User: The target is a PadR family transcriptional regulator from an unclassified Vulcanisaeta, and the binder is a nanobody.

Target: MSQKALNRLMAKLTKENLWIYVVKLLMERPMYGYEIAREVRERFNINITNVGVYVVLYKMERDGLVETFMSDGSKMYRLSRKPWSFG

Starting design: QVQLVESGGGLVQAGGSLRLSCAASRRFFDFLPFAWFRQAPGKEREFVAKIGPVGGSTTYGDSVKGRFTISRDNAEYLVYLQMDSLKPEDTAVYYCAASDRDPDSPRAENYDYWGQGTQVTVSS

The two are predicted to dock like this:
């Protein structure tokens, strides 16, 4: 599946699936929250506010999908290093 | 909810300096660009300065370039406006503002969250 076709499918799955796009970004590198918001808007053409992205990241951290650390005085996000195990 | 509270305003003589502070909600601080605007009586709000996240880029209105400096302390969730070489025409209510997006113009309507303002009065 081409990247363009994948991007169209993910946009149709709506804002409820924003966490998938965040995972895709963080697989490349850790990012600041504002950076994630910008990348989501620019790379995936998803119209979301910065506060909206914060809410998604908060839920992802609560659920163990992402973790945070401090870099240059600001919070950065990365995928959880704990195994993604299903049993 | 984003909350912004300004402080540091007051009366100062022309040529003097003041430092304004804006205390911002810690939950969203890292996600938001911040700006200072000002409004003199009978005038529209005027853009003063903008700062991006992570202490990056700054932008200034032409009337304050070289005299004012915006900065942020990401550890204490504070935004500052250092105002030097103050003039009577700098007299205004100064507002801290934040945007839920990356505004591409210095217009007040592009900012979503506002403080209540702090008065700065510069006497001649």
């Amino acid at each position: 599946m081409s990247q363009k076709a994948l991007n169209r499918l993910m946009a149709k799955l709506t804002k409820e699936n924003l966490w998938i796009y965040v995972v895709k970004l963080l697989m490349e590198r850790p990012m600041y929250g504002y950076e994630i918001a910008r990348e989501v808007r620019e790379r995936f053409n998803i119209n979301i506010t910065n506060v909206g992205v914060y809410v998604v990241l908060y839920k992802m951290e609560r659920d163990g999908l992402v973790e945070t650390f401090m870099s240059d005085g600001s919070k950065m996000y990365r995928l959880s290093r704990k195994p993604w195990s299903f049993g | 909810q984003v909350q912004l509270v300004e402080s540091g305003g007051g009366l100062v003589q022309a040529g003097g300096s003041l430092r304004l502070s804006c205390a911002a909600s810690r939950r969203f601080f890292d996600f938001l660009p911040f700006a200072w605007f000002r409004q003199a009586p009978g005038k529209e709000r005027e853009f003063v300065a903008k700062i991006g996240p992570v202490g990056g880029s700054t932008t200034y209105g032409d009337s304050v370039k070289g005299r004012f400096t915006i900065s942020r302390d990401n550890a204490e969730y504070l935004v500052y406006l250092q105002m030097d070489s103050l003039k009577p025409e700098d007299t205004a209510v100064y507002y801290c503002a934040a945007s839920d997006r990356d505004p591409d113009s210095p217009r007040a309507e592009n900012y979503d969250y506002w403080g209540q303002g702090t008065q700065v009065t510069v006497s001649s």

How does the design sit?

Expert: With each chain numbered sequentially, CDR1 supplies much of the interface. Its F31 nestles among target G33, V53, Y54, L57 and Y77, while R27 and F28 lean on the target helix carrying Y54. CDR2 meets target Y32 and Y34, and CDR3 reaches T49, N50 and V51. All structures and binding effects here are computed, not measured in a laboratory. Each step mutates the template, the best design so far.

User: What do R27Q and F31Y do together?

Expert: R27 rests against target Y54, and F31 fills its largely hydrophobic pocket while its backbone hydrogen-bonds to target N50. The pair scores below the template, with no reliable placement. A shorter side chain at 27 or a hydroxyl in the pocket could be responsible.

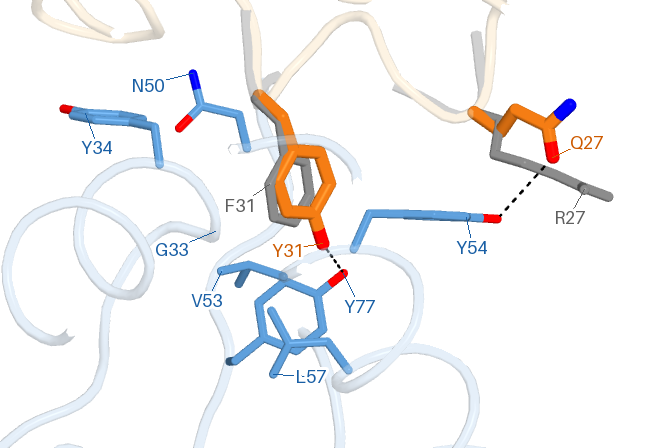
R27Q and F31Y near target N50, Y54 and Y77, with old side chains gray, new ones orange and target residues blue. These views use one predicted model apiece and draw its polar contacts as dashes; the text goes by what most predictions agree on, which may be fewer bonds.

User: What about P53D, in CDR2?

Expert: P53 lies against target Y34. Predicted binding is greatly reduced, and the pose becomes uncertain. Aspartate probably suits that aromatic face poorly, and it lacks proline's backbone rigidity.

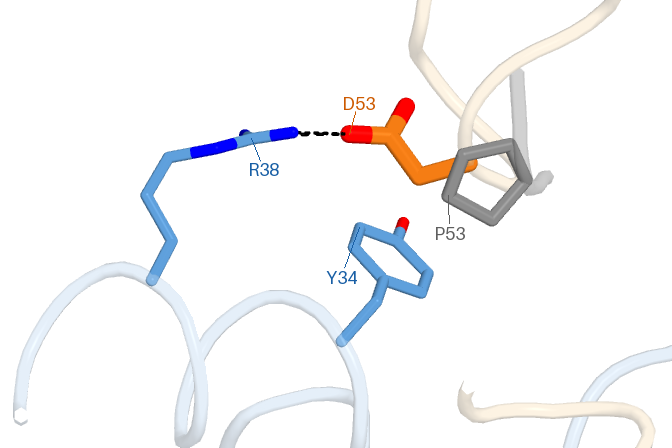
P53D with target Y34 and R38.

User: And F28L?

Expert: F28 touches target V51 and Y54. The mutation is computed to be unfavorable. Leucine keeps the position hydrophobic, but without a trustworthy pose the cause is unclear.

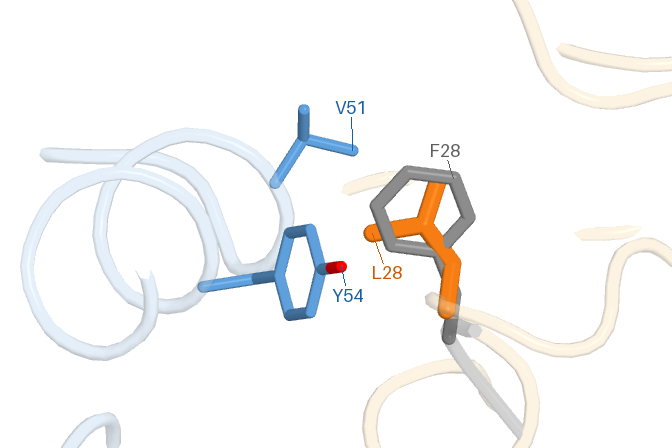
F28L with target V51 and Y54.

User: How does V54G fare?

Expert: V54 of CDR2 contacts target Y32. The variant ranks higher and becomes the template. G54 only grazes target Y34, while binder R101 gains a hydrogen bond to the backbone of target I48 and binder D100 loses hold of target V51. Glycine may let the loops settle differently.

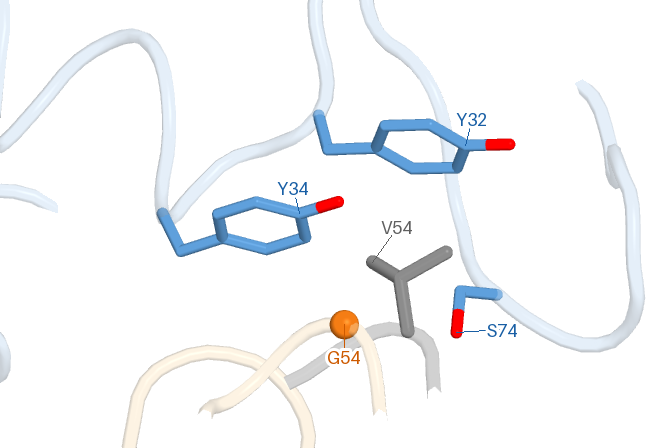
V54G with target Y32, Y34 and S74.

User: What happens with P53F and R101L?

Expert: P53 meets target Y34. R101, in CDR3, hydrogen-bonds to target N47 and the I48 backbone, though it is near the like-charged target R41. This variant is predicted to bind much more weakly, and its position is unresolved. Leucine cannot make those side-chain bonds, and phenylalanine may be too bulky.

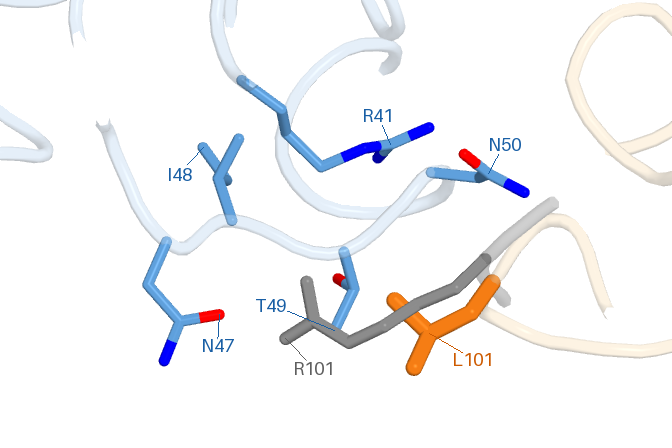
R101L with target R41, N47 and I48.

User: And S99L with R101P?

Expert: The backbone of S99 hydrogen-bonds to target N50, and R101 bonds to target N47 and I48. The pair scores far below the template, with no dependable pose. Leucine's bulk or proline's constraint could distort CDR3 where it meets the target.

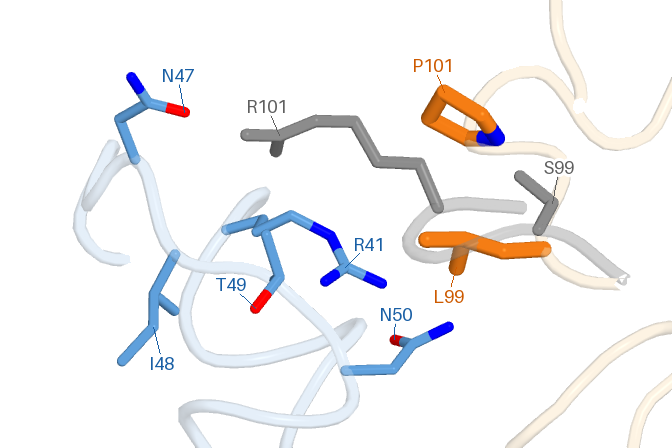
S99L and R101P laid onto the template's pose, near target R41, I48 and N50.

User: What about D30G with P53L?

Expert: In this template D30 skims target Y34, S74 and K75, and P53 lies on Y34. Predicted binding is sharply reduced. G30 makes a backbone-to-backbone hydrogen bond with target Y34, L53 still touches that residue, and binder R101 loses its bond to target I48. The contacts hardly explain so large a drop, though both mutations could loosen their loops.

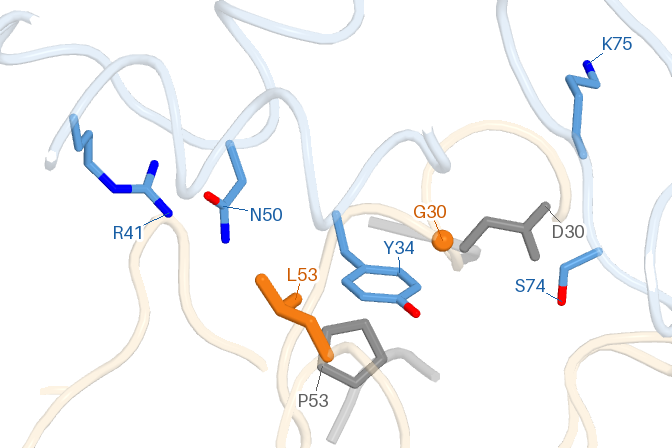
D30G and P53L with target Y34, S74 and K75.

User: How about F28V with Y113F?

Expert: F28 sits against target V51 and Y54, and Y113 of CDR3 brushes V51. The combination is computed to be favorable and is carried forward. V28 keeps only the Y54 contact, and F113 still brushes V51. Binder D100 now lies against target V51 and hydrogen-bonds to the N50 and V51 backbone, perhaps because it has more room. Since leucine at 28 ranks lower, shrinking that residue is not enough: valine's shape or the lost hydroxyl at 113 may matter.

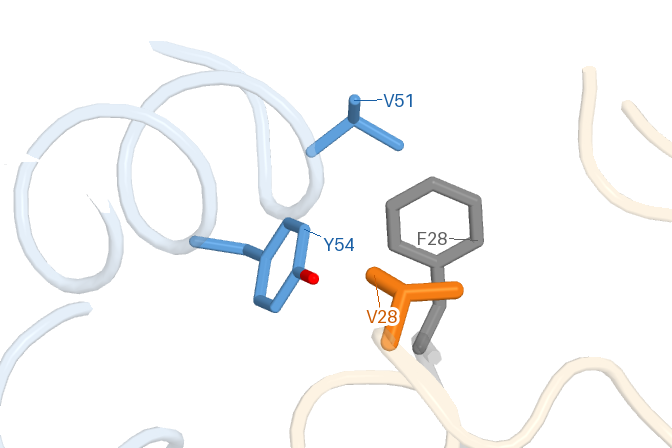
F28V with target V51 and Y54.

User: What do D102Q and N110D do?

Expert: Both are in CDR3, where D102 has only slight contact with target N50 and N110 has no stable target contact. Predicted binding is improved, making this the template. Neither new residue holds the target, but binder R101 loses both its closeness to target R41 and its bond to target N47. Relocating a negative charge may reposition R101 and ease repulsion.

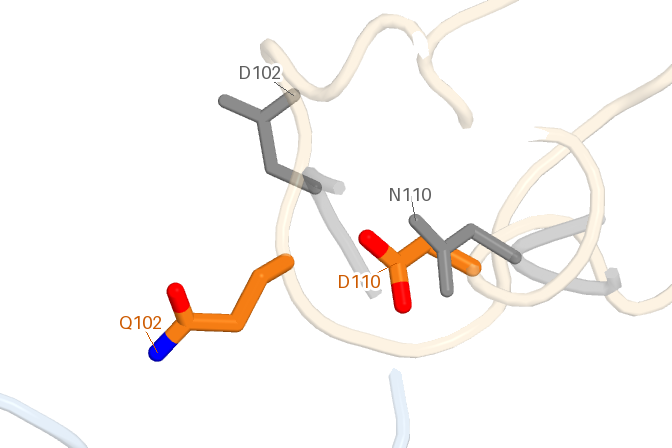
D102Q and N110D, with no target residue close enough to draw.

User: And R27H with D30H?

Expert: R27 leans on target Y54, and D30 now hydrogen-bonds to the backbone of target K75. The variant ranks far lower and cannot be placed with confidence. Histidine lacks both arginine's reach and aspartate's negative charge, and either loss might unsettle CDR1.

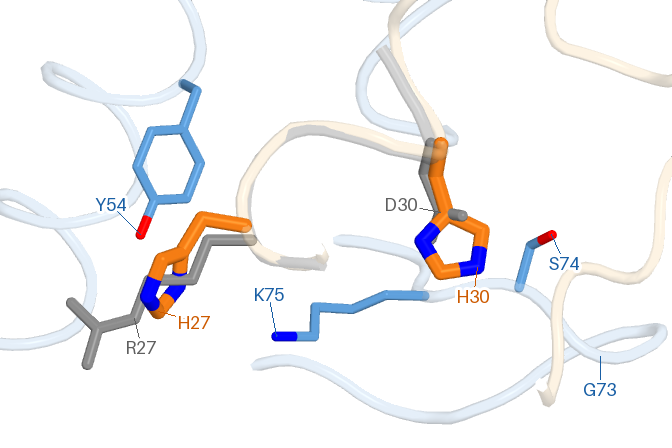
R27H and D30H laid onto the template's pose, near target Y54 and K75.

User: What about L32H and R101P?

Expert: L32 lightly touches target N50, as does R101, which also grazes target R41. The pair is computed to be strongly unfavorable, with no clear pose. Such faint contacts explain little, so disturbed loop shape is a plausible cause.

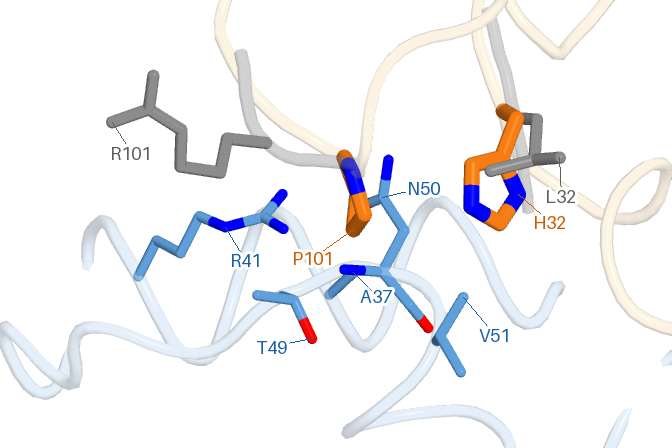
L32H and R101P laid onto the template's pose, near target R41 and N50.

User: How do D30E and D100P fare?

Expert: D30 bonds to the target K75 backbone. D100 lies against target T49 and V51 and hydrogen-bonds to the N50 and V51 backbone at the start of a helix. The variant scores far below the template, and its pose is unreliable. Aspartate suits the exposed amide groups at a helix start, whereas proline has neither a carboxylate nor a backbone NH. D30E may also contribute.

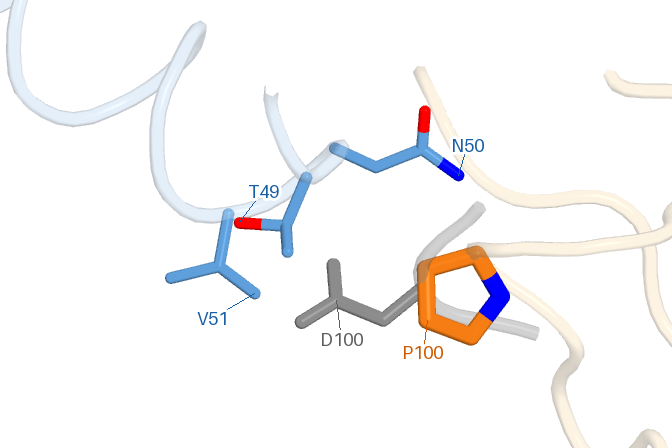
D100P laid onto the template's pose, near target T49, N50 and V51.

User: And D30E with G54K?

Expert: D30 holds the target K75 backbone, and G54 just reaches target Y34. Predicted binding is greatly reduced. Yet E30 keeps the bond, and K54 touches target Y32 and Y34 and forms a salt bridge with target D72. Binder R27 comes near target K75, so repulsion, or losing glycine's flexibility, may outweigh the added contacts.

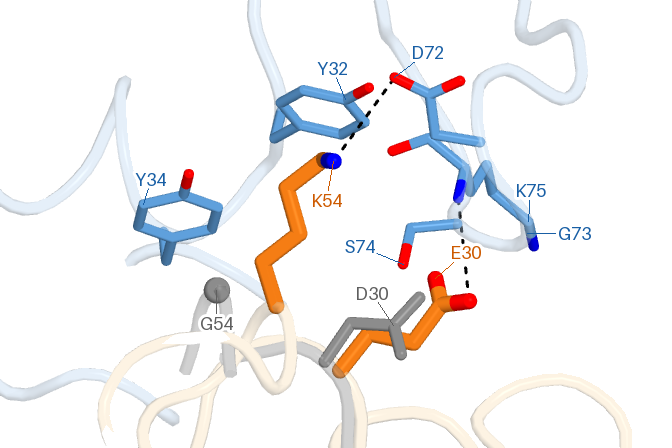
D30E and G54K with target Y32, Y34, D72 and K75.

User: What happens with R27Y and S99R?

Expert: R27 contacts target Y54, and the S99 backbone bonds to target N50. This design is predicted to bind far more weakly. Both contacts survive, and binder Q102 even gains hydrogen bonds to target Y34 and N50. The contacts do not account for the result, though arginine may crowd position 99.

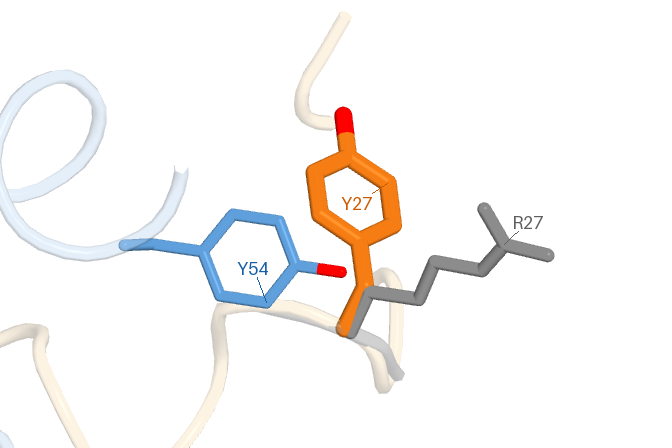
R27Y with target Y54.

User: What about F31V with S99H?

Expert: F31 fills the pocket, and both residues bond to target N50 through their backbones. The pair ranks much lower, with no settled pose. Valine probably leaves the pocket underfilled, and histidine adds bulk beside N50.

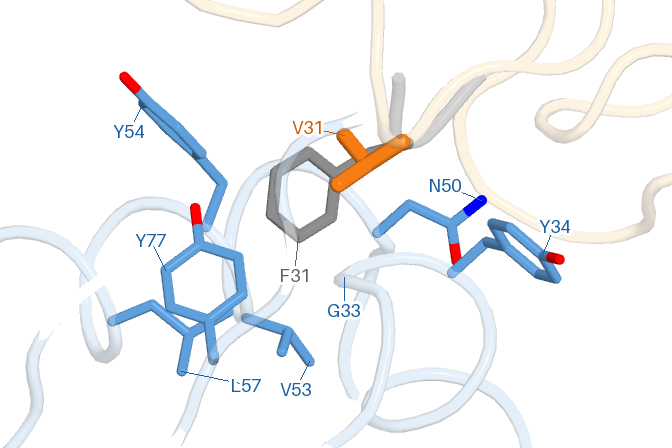
F31V with target G33, V53, Y54, L57 and Y77.

User: And F31Y alone?

Expert: F31's ring sits among target G33, V53, Y54, L57 and Y77. The mutation is computed to be strongly unfavorable. Y31 stays in the pocket, keeps its backbone bond to target N50 and hydrogen-bonds to Y77. That new bond apparently fails to repay the cost of burying a hydroxyl in a snug, nonpolar site.

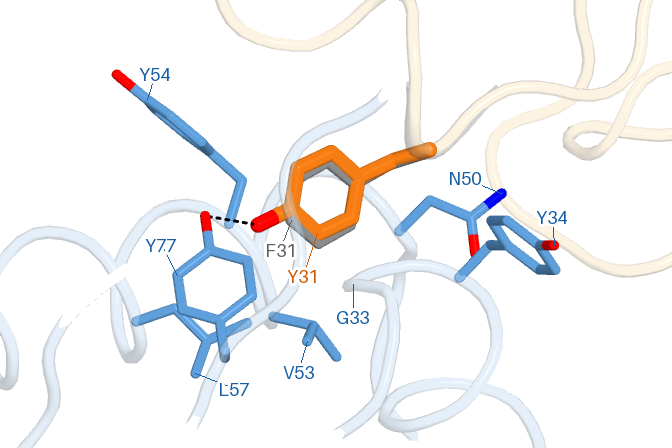
F31Y with target N50, V53, Y54, L57 and Y77.

User: How about D30S and D100G?

Expert: D30 bonds to the backbone of target K75, and D100 to that of N50 and V51. The variant scores far below the template and has no convincing placement. Both carboxylates are gone, which likely removes polar anchors from CDR1 and CDR3.

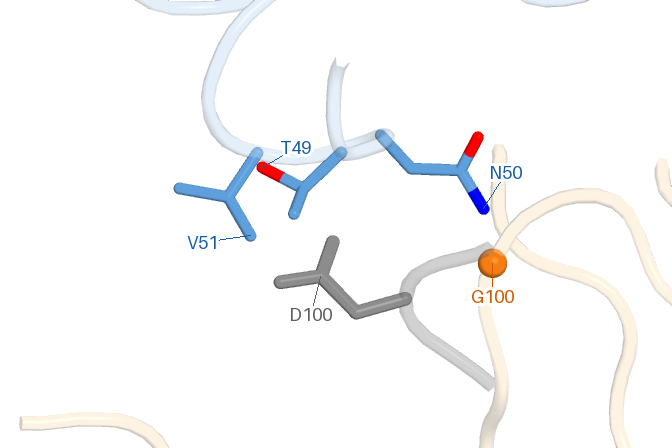
D100G laid onto the template's pose, near target T49, N50 and V51.

User: What do R27A and P33I do?

Expert: R27 lies along target Y54, while P33 now only brushes target N50. Predicted binding is heavily reduced, and the pose is in doubt. Alanine offers the ring little surface, and replacing proline may reshape CDR1.

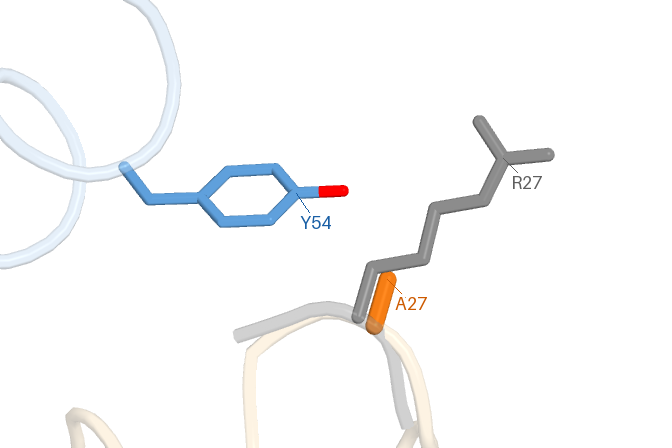
R27A with target Y54.

User: And R27E with P53I?

Expert: R27 and P53 rest on target Y54 and Y34, respectively. The pair ranks far lower, again without a firm pose. Glutamate reverses a charge that suits an aromatic face, and isoleucine gives up proline's rigidity, so either could be the cause.

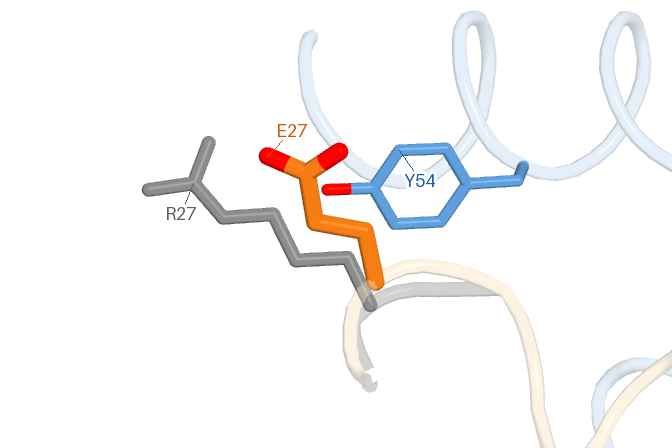
R27E laid onto the template's pose, near target Y54.

User: Which design is best overall?

Expert: The template carrying F28V, V54G, D102Q, N110D and Y113F ranks far higher than the start, with a confidently predicted interface.

Final design: QVQLVESGGGLVQAGGSLRLSCAASRRVFDFLPFAWFRQAPGKEREFVAKIGPGGGSTTYGDSVKGRFTISRDNAEYLVYLQMDSLKPEDTAVYYCAASDRQPDSPRAEDYDFWGQGTQVTVSS

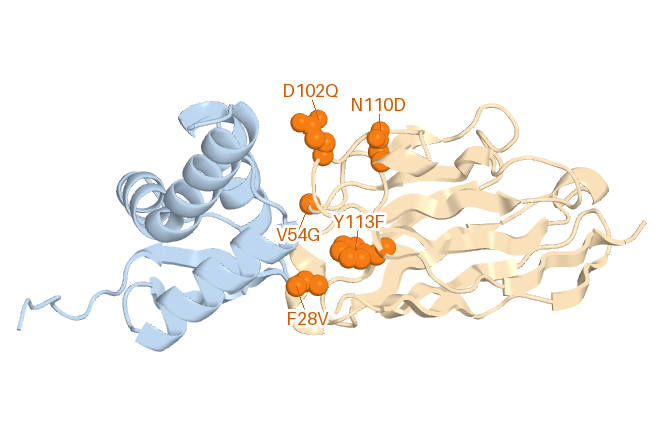
The final complex, with the target pale blue, the binder pale orange and side chains that differ from the start as orange spheres.

User: What does this target want from a binder?

Expert: The predictions favor phenylalanine at binder position 31, in the pocket of target G33, V53, Y54, L57 and Y77, and aspartate at 100, against the helix start at target N50 and V51. They favor a compact proline at 53 on target Y34, with glycine beside it at 54. In the best model, R27 and V28 cover target Y54, D30 bonds to the target K75 backbone, S99 bonds to target N50, and framework N74 bonds to target S74. Evidence for keeping R27, D30, S99 and D100 comes only from paired mutations, so their individual weight is uncertain.

The predictions argue against a hydroxyl at 31, aspartate at 53 and, less directly, bulk at 99 or proline at 100 or 101. Extra contacts alone are a poor guide: the favored steps trim side chains or shift charge around the existing anchors.